The chemical problem on this face of MTH1187, a thiamine-binding protein from Methanosarcinales, is its mixed character: hydrophobic side chains on strands and a helix lie beside serines, acidic residues and exposed backbone. A binder has to cover the greasy parts without stranding the polar ones. Here the binder is a helical protein of 74 residues, and all changes are made in it. Every structure and outcome below is computed, and none is measured.

Target: MANNIITAEIQIAVLGEDNDSLSGYISSAVKALEKMNIQYQVTPMGTAIQADSIDKILDACKTAHQAILDLGVNRILTNITIDHRIKGSKEMNDKVQSVLSKL

Starting design: NYEARNAEDSREAQRLWRESPEFQRLLREAAEKGDRRSERRLVRFLERQGIDEIVAEMYAQNYVLYYRLQRDNQ

In silico complex, binder last:
Amino acid sequence: MANNIITAEIQIAVLGEDNDSLSGYISSAVKALEKMNIQYQVTPMGTAIQADSIDKILDACKTAHQAILDLGVNRILTNITIDHRIKGSKEMNDKVQSVLSKL
Amino acid sequence: NYEARNAEDSREAQRLWRESPEFQRLLREAAEKGDRRSERRLVRFLERQGIDEIVAEMYAQNYVLYYRLQRDNQ
Repeated sequence: MANNIITAEIQIAVLGEDNDSLSGYISSAVKALEKMNIQYQVTPMGTAIQADSIDKILDACKTAHQAILDLGVNRILTNITIDHRIKGSKEMNDKVQSVLSKL
Repeated sequence: NYEARNAEDSREAQRLWRESPEFQRLLREAAEKGDRRSERRLVRFLERQGIDEIVAEMYAQNYVLYYRLQRDNQ
């Protein structure tokens, strides 16, 4: 069965802050994703996201970035990598499982 | 090429996470103390391994978050 499955990885770093653990700011992005009822998984290198449309992927990435921006930080670096597979449900499924299984 | 550099640095950071007692100690310390000074020590360790400063910041911050989440999932 072919699925229109899109995976992404979002990596965020907060720069220019000295007061608190910067990983704590990134946790706000994860909490925002949790509220979106989107399939996500925190990885050592960032957060993997899966959805069935590019709009949902981009909304999730924007939401995660905005959650940190709302904390009033000085600088955010955000990398987004999107893997959009149109066909080959087995290949798409295996890739998604590989990303999720590494968590 | 940022994407190619990030991929190479990612593989090295994952290796260090699995194999380096010093990385593991620095990561644990940063996660336990929850302060920027401890995170910066991890960043500096990664830089000494040849990882770019901005990439090292990205990995340090995300590794510390990941480590805390795994421990909280008790």

The first variant changes glutamate 39 to methionine and arginine 68 to leucine. Glu39 hydrogen-bonds to the target's Ser21 and Ser23 and to the backbone of Leu22 and Ser23, while Arg68 only grazes Ser23. Predicted recognition of the target is far poorer, with no reliable placement of the binder. Methionine cannot replace those hydrogen bonds, the likely cause, although the changes are not separated.

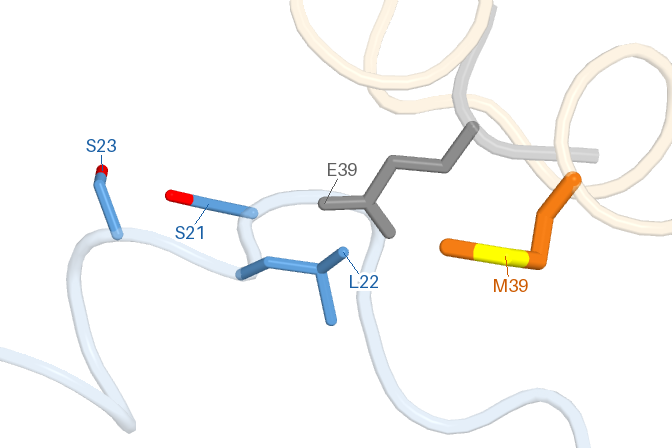
Glutamate 39 to methionine beside target Ser21, Leu22 and Ser23, with the old side chain gray, the new one orange and the target blue. Each close-up shows one of several predicted models, with close polar atoms joined by dashes; only those that persist from model to model count as bonds in the text.

Next come asparagine 6 to glutamate, at a position without a steady partner, and valine 64 to glutamine, against target Ser23. These presumably leave binding on par with the starting design. Gln64 adds a hydrogen bond to target Ser21 and Glu6 hardly reaches the target, while Glu39 loses its bond to the Ser23 side chain. Gains and losses may cancel, and neither change is kept.

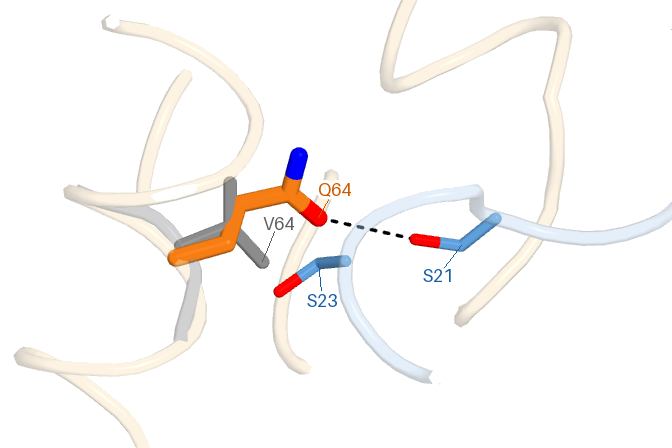
Valine 64 to glutamine, with target Ser21 and Ser23.

Glutamate 57 to leucine and tyrosine 66 to arginine replace residues that rest on target Leu15 and on Val42, Thr43 and Pro44, respectively. Together they push predicted binding sharply downward. No dependable complex emerges, but a flexible cation seems a poor substitute for a ring on this largely nonpolar patch.

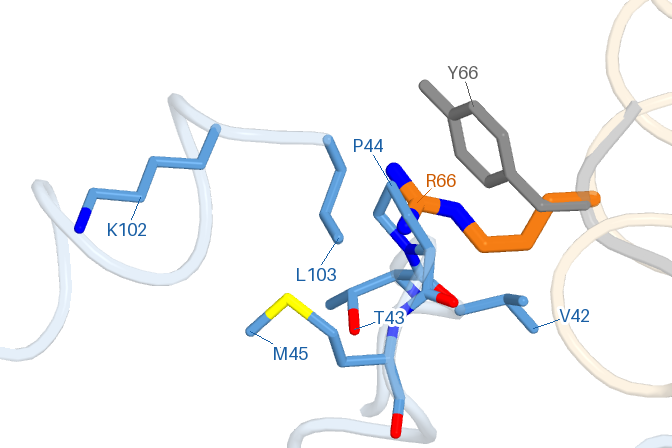
Tyrosine 66 to arginine, overlaid on the earlier design's pose, near target Val42, Thr43, Pro44 and Met45.

Another variant combines serine 10 to arginine with leucine 65 to valine. Ser10 has no regular partner, and Leu65 lies against Ile26 and Ser27 on the target helix. The pair raises computed affinity and is carried into the working design. Arg10 forms a salt bridge with target Glu9 and leans on Met45, while Val65 meets Ser23 and Ile26. The new charge pair, a better fit against the helix, or both could be responsible.

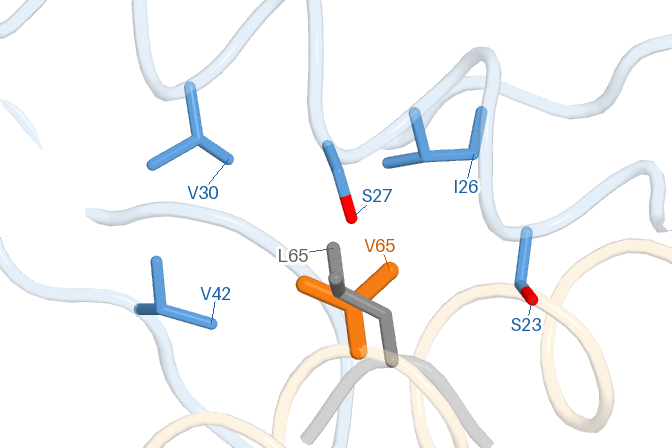
Leucine 65 to valine, with target Ser23, Ile26, Ser27, Val30 and Val42.

Glutamate 39 to threonine, at the hydrogen-bonding site, is paired with valine 65 to methionine, against target Ser23 and Ile26. There is reason to expect weaker binding. Met65 stretches to target Val30 and Val42, but Thr39 merely brushes Leu22, and the added packing probably cannot pay for the lost hydrogen bonds.

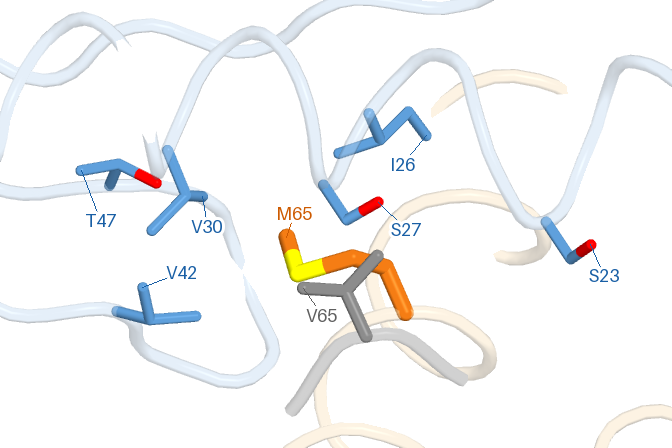
Valine 65 to methionine, with target Ser23, Ile26, Val30 and Val42.

Then come glycine 34 to glutamine, in a loop skimming target Ser21, and glutamine 61 to leucine. Gln61 contacts target Ala13 and Leu22 and hydrogen-bonds to the Val14 backbone. The combination is predicted to be detrimental, and is dropped. Gln34 gains nothing, Leu61 retains only Leu22, and the binder's Asn62 trades its backbone partner Ile12 for Thr43. The edge of the target strand seems to need an amide that leucine cannot supply.

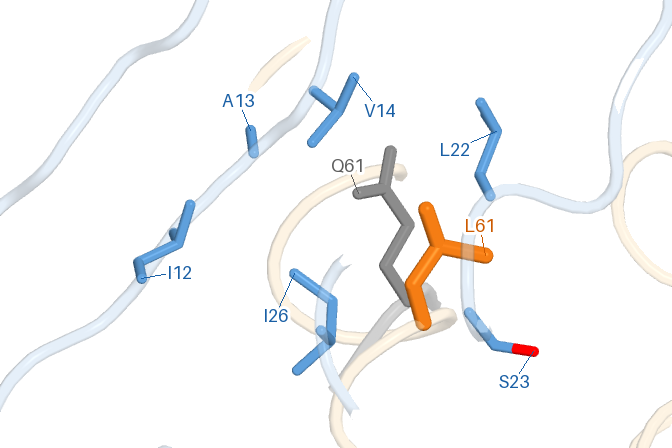
Glutamine 61 to leucine, with target Ile12, Ala13, Val14 and Leu22.

Arginine 68 to glutamine alone replaces a residue that now hydrogen-bonds to target Ser23. Modelled recognition is essentially intact. Gln68 just reaches Ser27, so the arginine's bond appears dispensable, though the working design retains it.

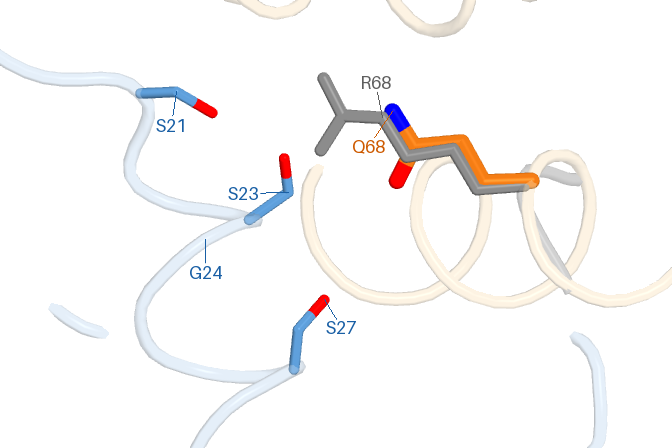
Arginine 68 to glutamine, with target Ser23 and Ser27.

Arginine 10 to alanine alters the partner of target Glu9 and Met45, and tyrosine 66 to histidine alters the ring over Val42, Thr43 and Pro44. This variant is presumably an inferior binder to the working design. His66 keeps the same neighbors, whereas Ala10 makes no lasting contact. Losing the salt bridge is a plausible reason, but the smaller, more polar ring may contribute.

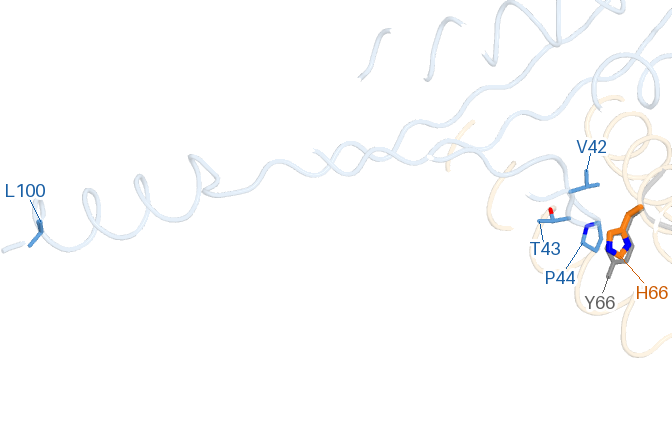
Tyrosine 66 to histidine, with target Val42, Thr43 and Pro44.

Arginine 40 to glutamine comes with tyrosine 63 to methionine. Arg40 forms a salt bridge to target Asp18, and Tyr63 covers Pro44 and Met45. Predicted binding moves upward, and both changes join the working design. Gln40 scarcely meets Asp18 and Met63 sits on Pro44. The contacts do not explain the gain, but this salt bridge is evidently expendable.

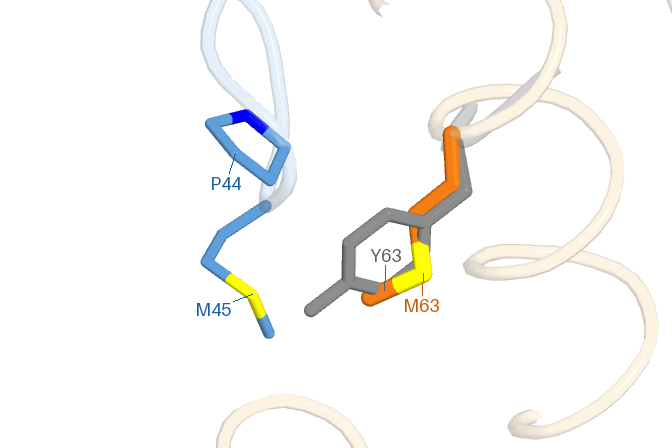
Tyrosine 63 to methionine, with target Pro44 and Met45.

Glutamate 39 to aspartate shortens the acid bonded to target residues 21 to 23, and leucine 69 to glutamate replaces a contact with target Val42. This lowers computed affinity. Asp39 holds Ser21 and the Leu22 backbone but loses Ser23, and Glu69 sets a charge against Val42. Either insufficient reach or that mismatch could account for it.

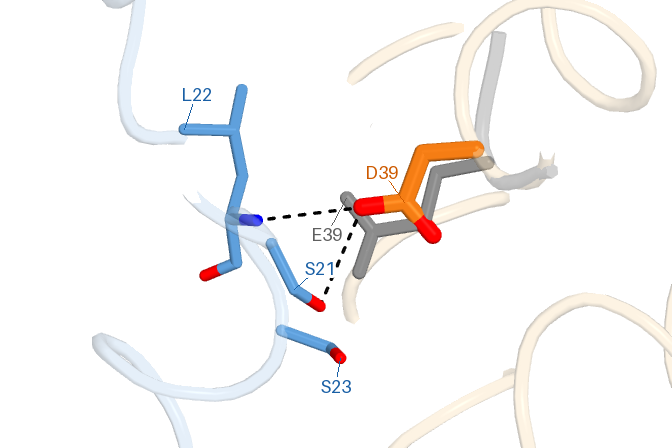
Glutamate 39 to aspartate, with target Ser21, Leu22 and Ser23.

Methionine 58 to asparagine and asparagine 62 to aspartate both lie on the binder's fourth helix. Met58 spans target Gln11, Ala13 and Leu77, and Asn62 adjoins Gly46. Binding is expected to be much weaker, and the complex cannot be modelled with confidence. Removing hydrophobic cover while introducing a charge near the target backbone is probably costly.

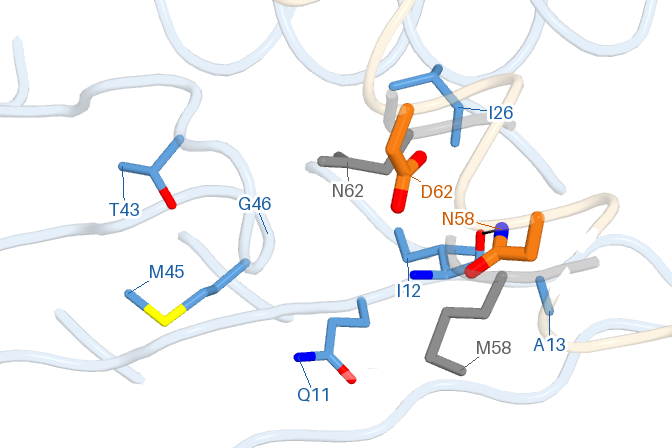
Methionine 58 to asparagine and asparagine 62 to aspartate, with target Gln11, Ile12, Ala13 and Gly46.

Glutamine 61 to threonine, at the target's Val14 backbone, is combined with tyrosine 66 to leucine, over Val42, Thr43 and Pro44. The predicted effect is severely detrimental. Thr61 touches target Leu22, Ser23 and Ile26 but makes no backbone bond, and Leu66 keeps only Val42. The binder's Gln14 and Trp17 also leave Met45 and Pro44, suggesting a wider loosening.

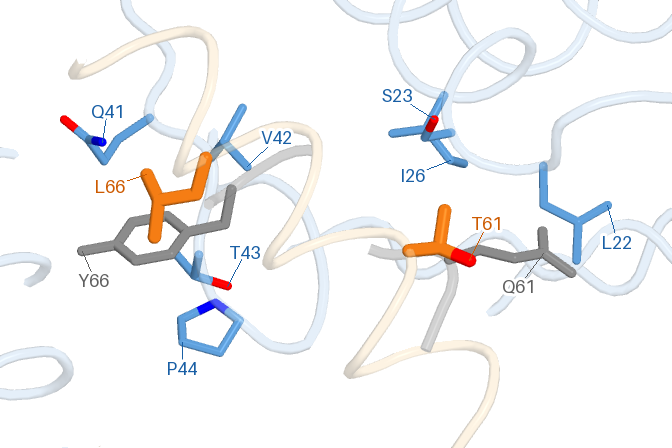
Glutamine 61 to threonine and tyrosine 66 to leucine, with target Leu22, Ser23, Ile26, Val42, Thr43 and Pro44.

Tryptophan 17 to leucine is a single change against target Pro44. Predicted recognition is better, and the working design takes it on. Leu17 touches the same proline, so no new contact explains this; perhaps the smaller side chain fits more easily.

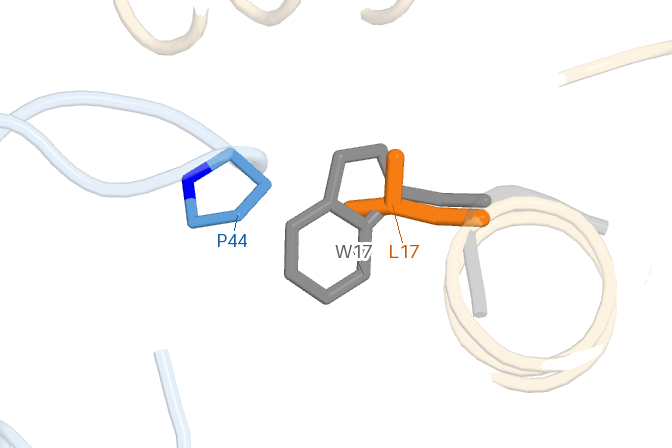
Tryptophan 17 to leucine, with target Pro44.

Valine 65 to phenylalanine enlarges the residue facing target Ser23, Ile26 and Ser27. The result is presumably inferior in binding, so valine stays. Phe65 reaches target Val30 and Val42 but leaves Ser23, and Glu39 loses its bond to that serine's side chain. Extra bulk may wedge the helices apart, which would also fit the methionine variant.

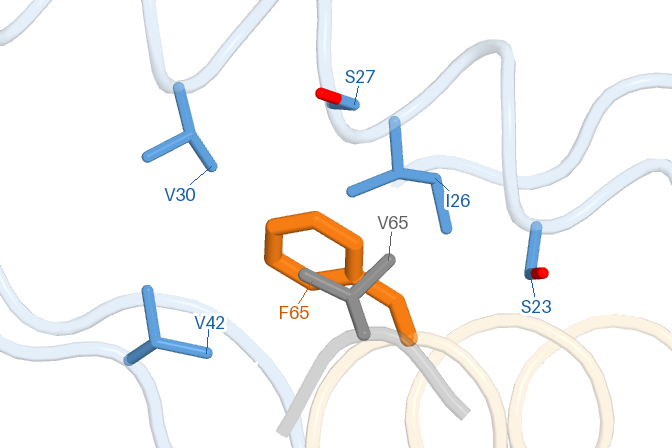
Valine 65 to phenylalanine, with target Ser23, Ile26, Ser27, Val30 and Val42.

Methionine 58 to valine, over target Gln11, Ala13 and Leu77, accompanies arginine 68 to glutamine, now at the fringe of Ser23. Computed binding goes downward. Val58 falls short of Leu77, and Gln68 again skims Ser27. Since glutamine 68 alone was neutral earlier, the shortening at 58 is the likelier cause.

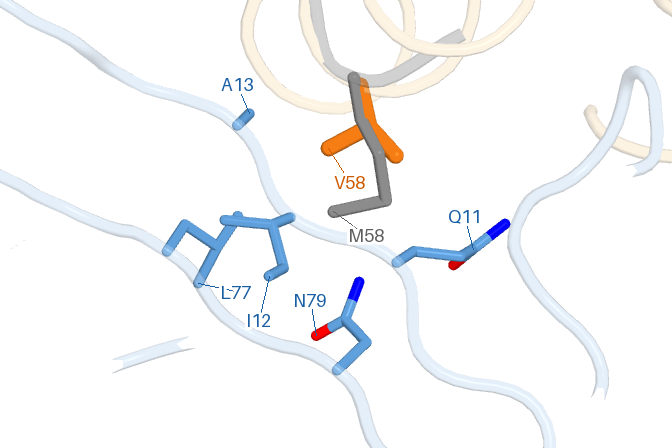
Methionine 58 to valine, with target Gln11, Ala13 and Leu77.

Glutamine 14 to glutamate, beside target Met45, is paired with tyrosine 66 to phenylalanine, over Val42, Thr43 and Pro44. Predicted affinity is about unchanged, and neither is adopted. Both keep their contacts, suggesting that the ring at 66 matters more than its hydroxyl.

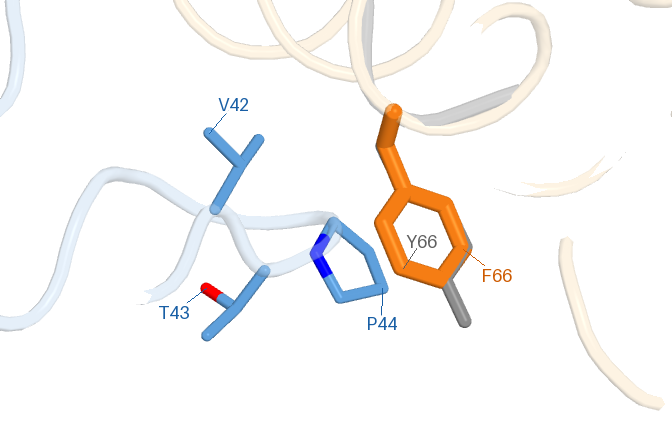
Tyrosine 66 to phenylalanine, with target Val42, Thr43 and Pro44.

The best design overall carries serine 10 to arginine, tryptophan 17 to leucine, arginine 40 to glutamine, tyrosine 63 to methionine and leucine 65 to valine. Its interface is confidently modelled, and it is predicted to bind far better than the start.

Final design: NYEARNAEDRREAQRLLRESPEFQRLLREAAEKGDRRSEQRLVRFLERQGIDEIVAEMYAQNMVVYYRLQRDNQ

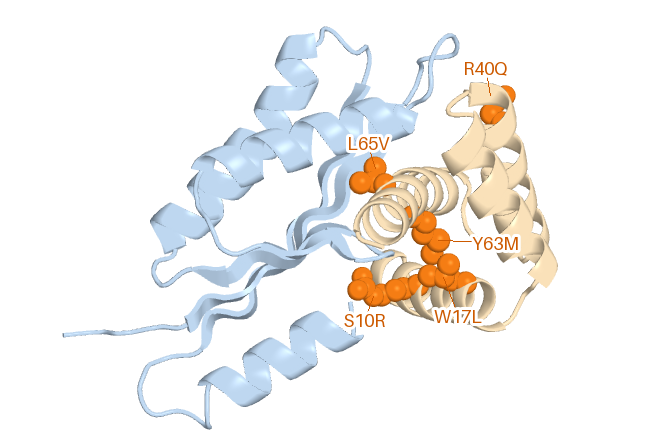
The whole final complex, with the target pale blue, the binder pale orange and side chains that differ from the start as orange spheres.

The predictions favor a binder that places polar groups precisely: a full-length glutamate at 39 for target residues 21 to 23, glutamine at 61 for the Val14 backbone, a neutral amide at 62 near Ile12, and probably arginine at 10 for Glu9. Around these they favor a long hydrophobic residue at 58 reaching Leu77, tyrosine or phenylalanine at 66, compact valine at 65, and moderate nonpolar side chains at 17 and 63 against Pro44. Positions 64 and 68 appear tolerant. Much of this is inferred from paired changes, but the models argue against bulk at 65, new charges at 62, 66 or 69, and giving up backbone hydrogen bonds for hydrophobic contact.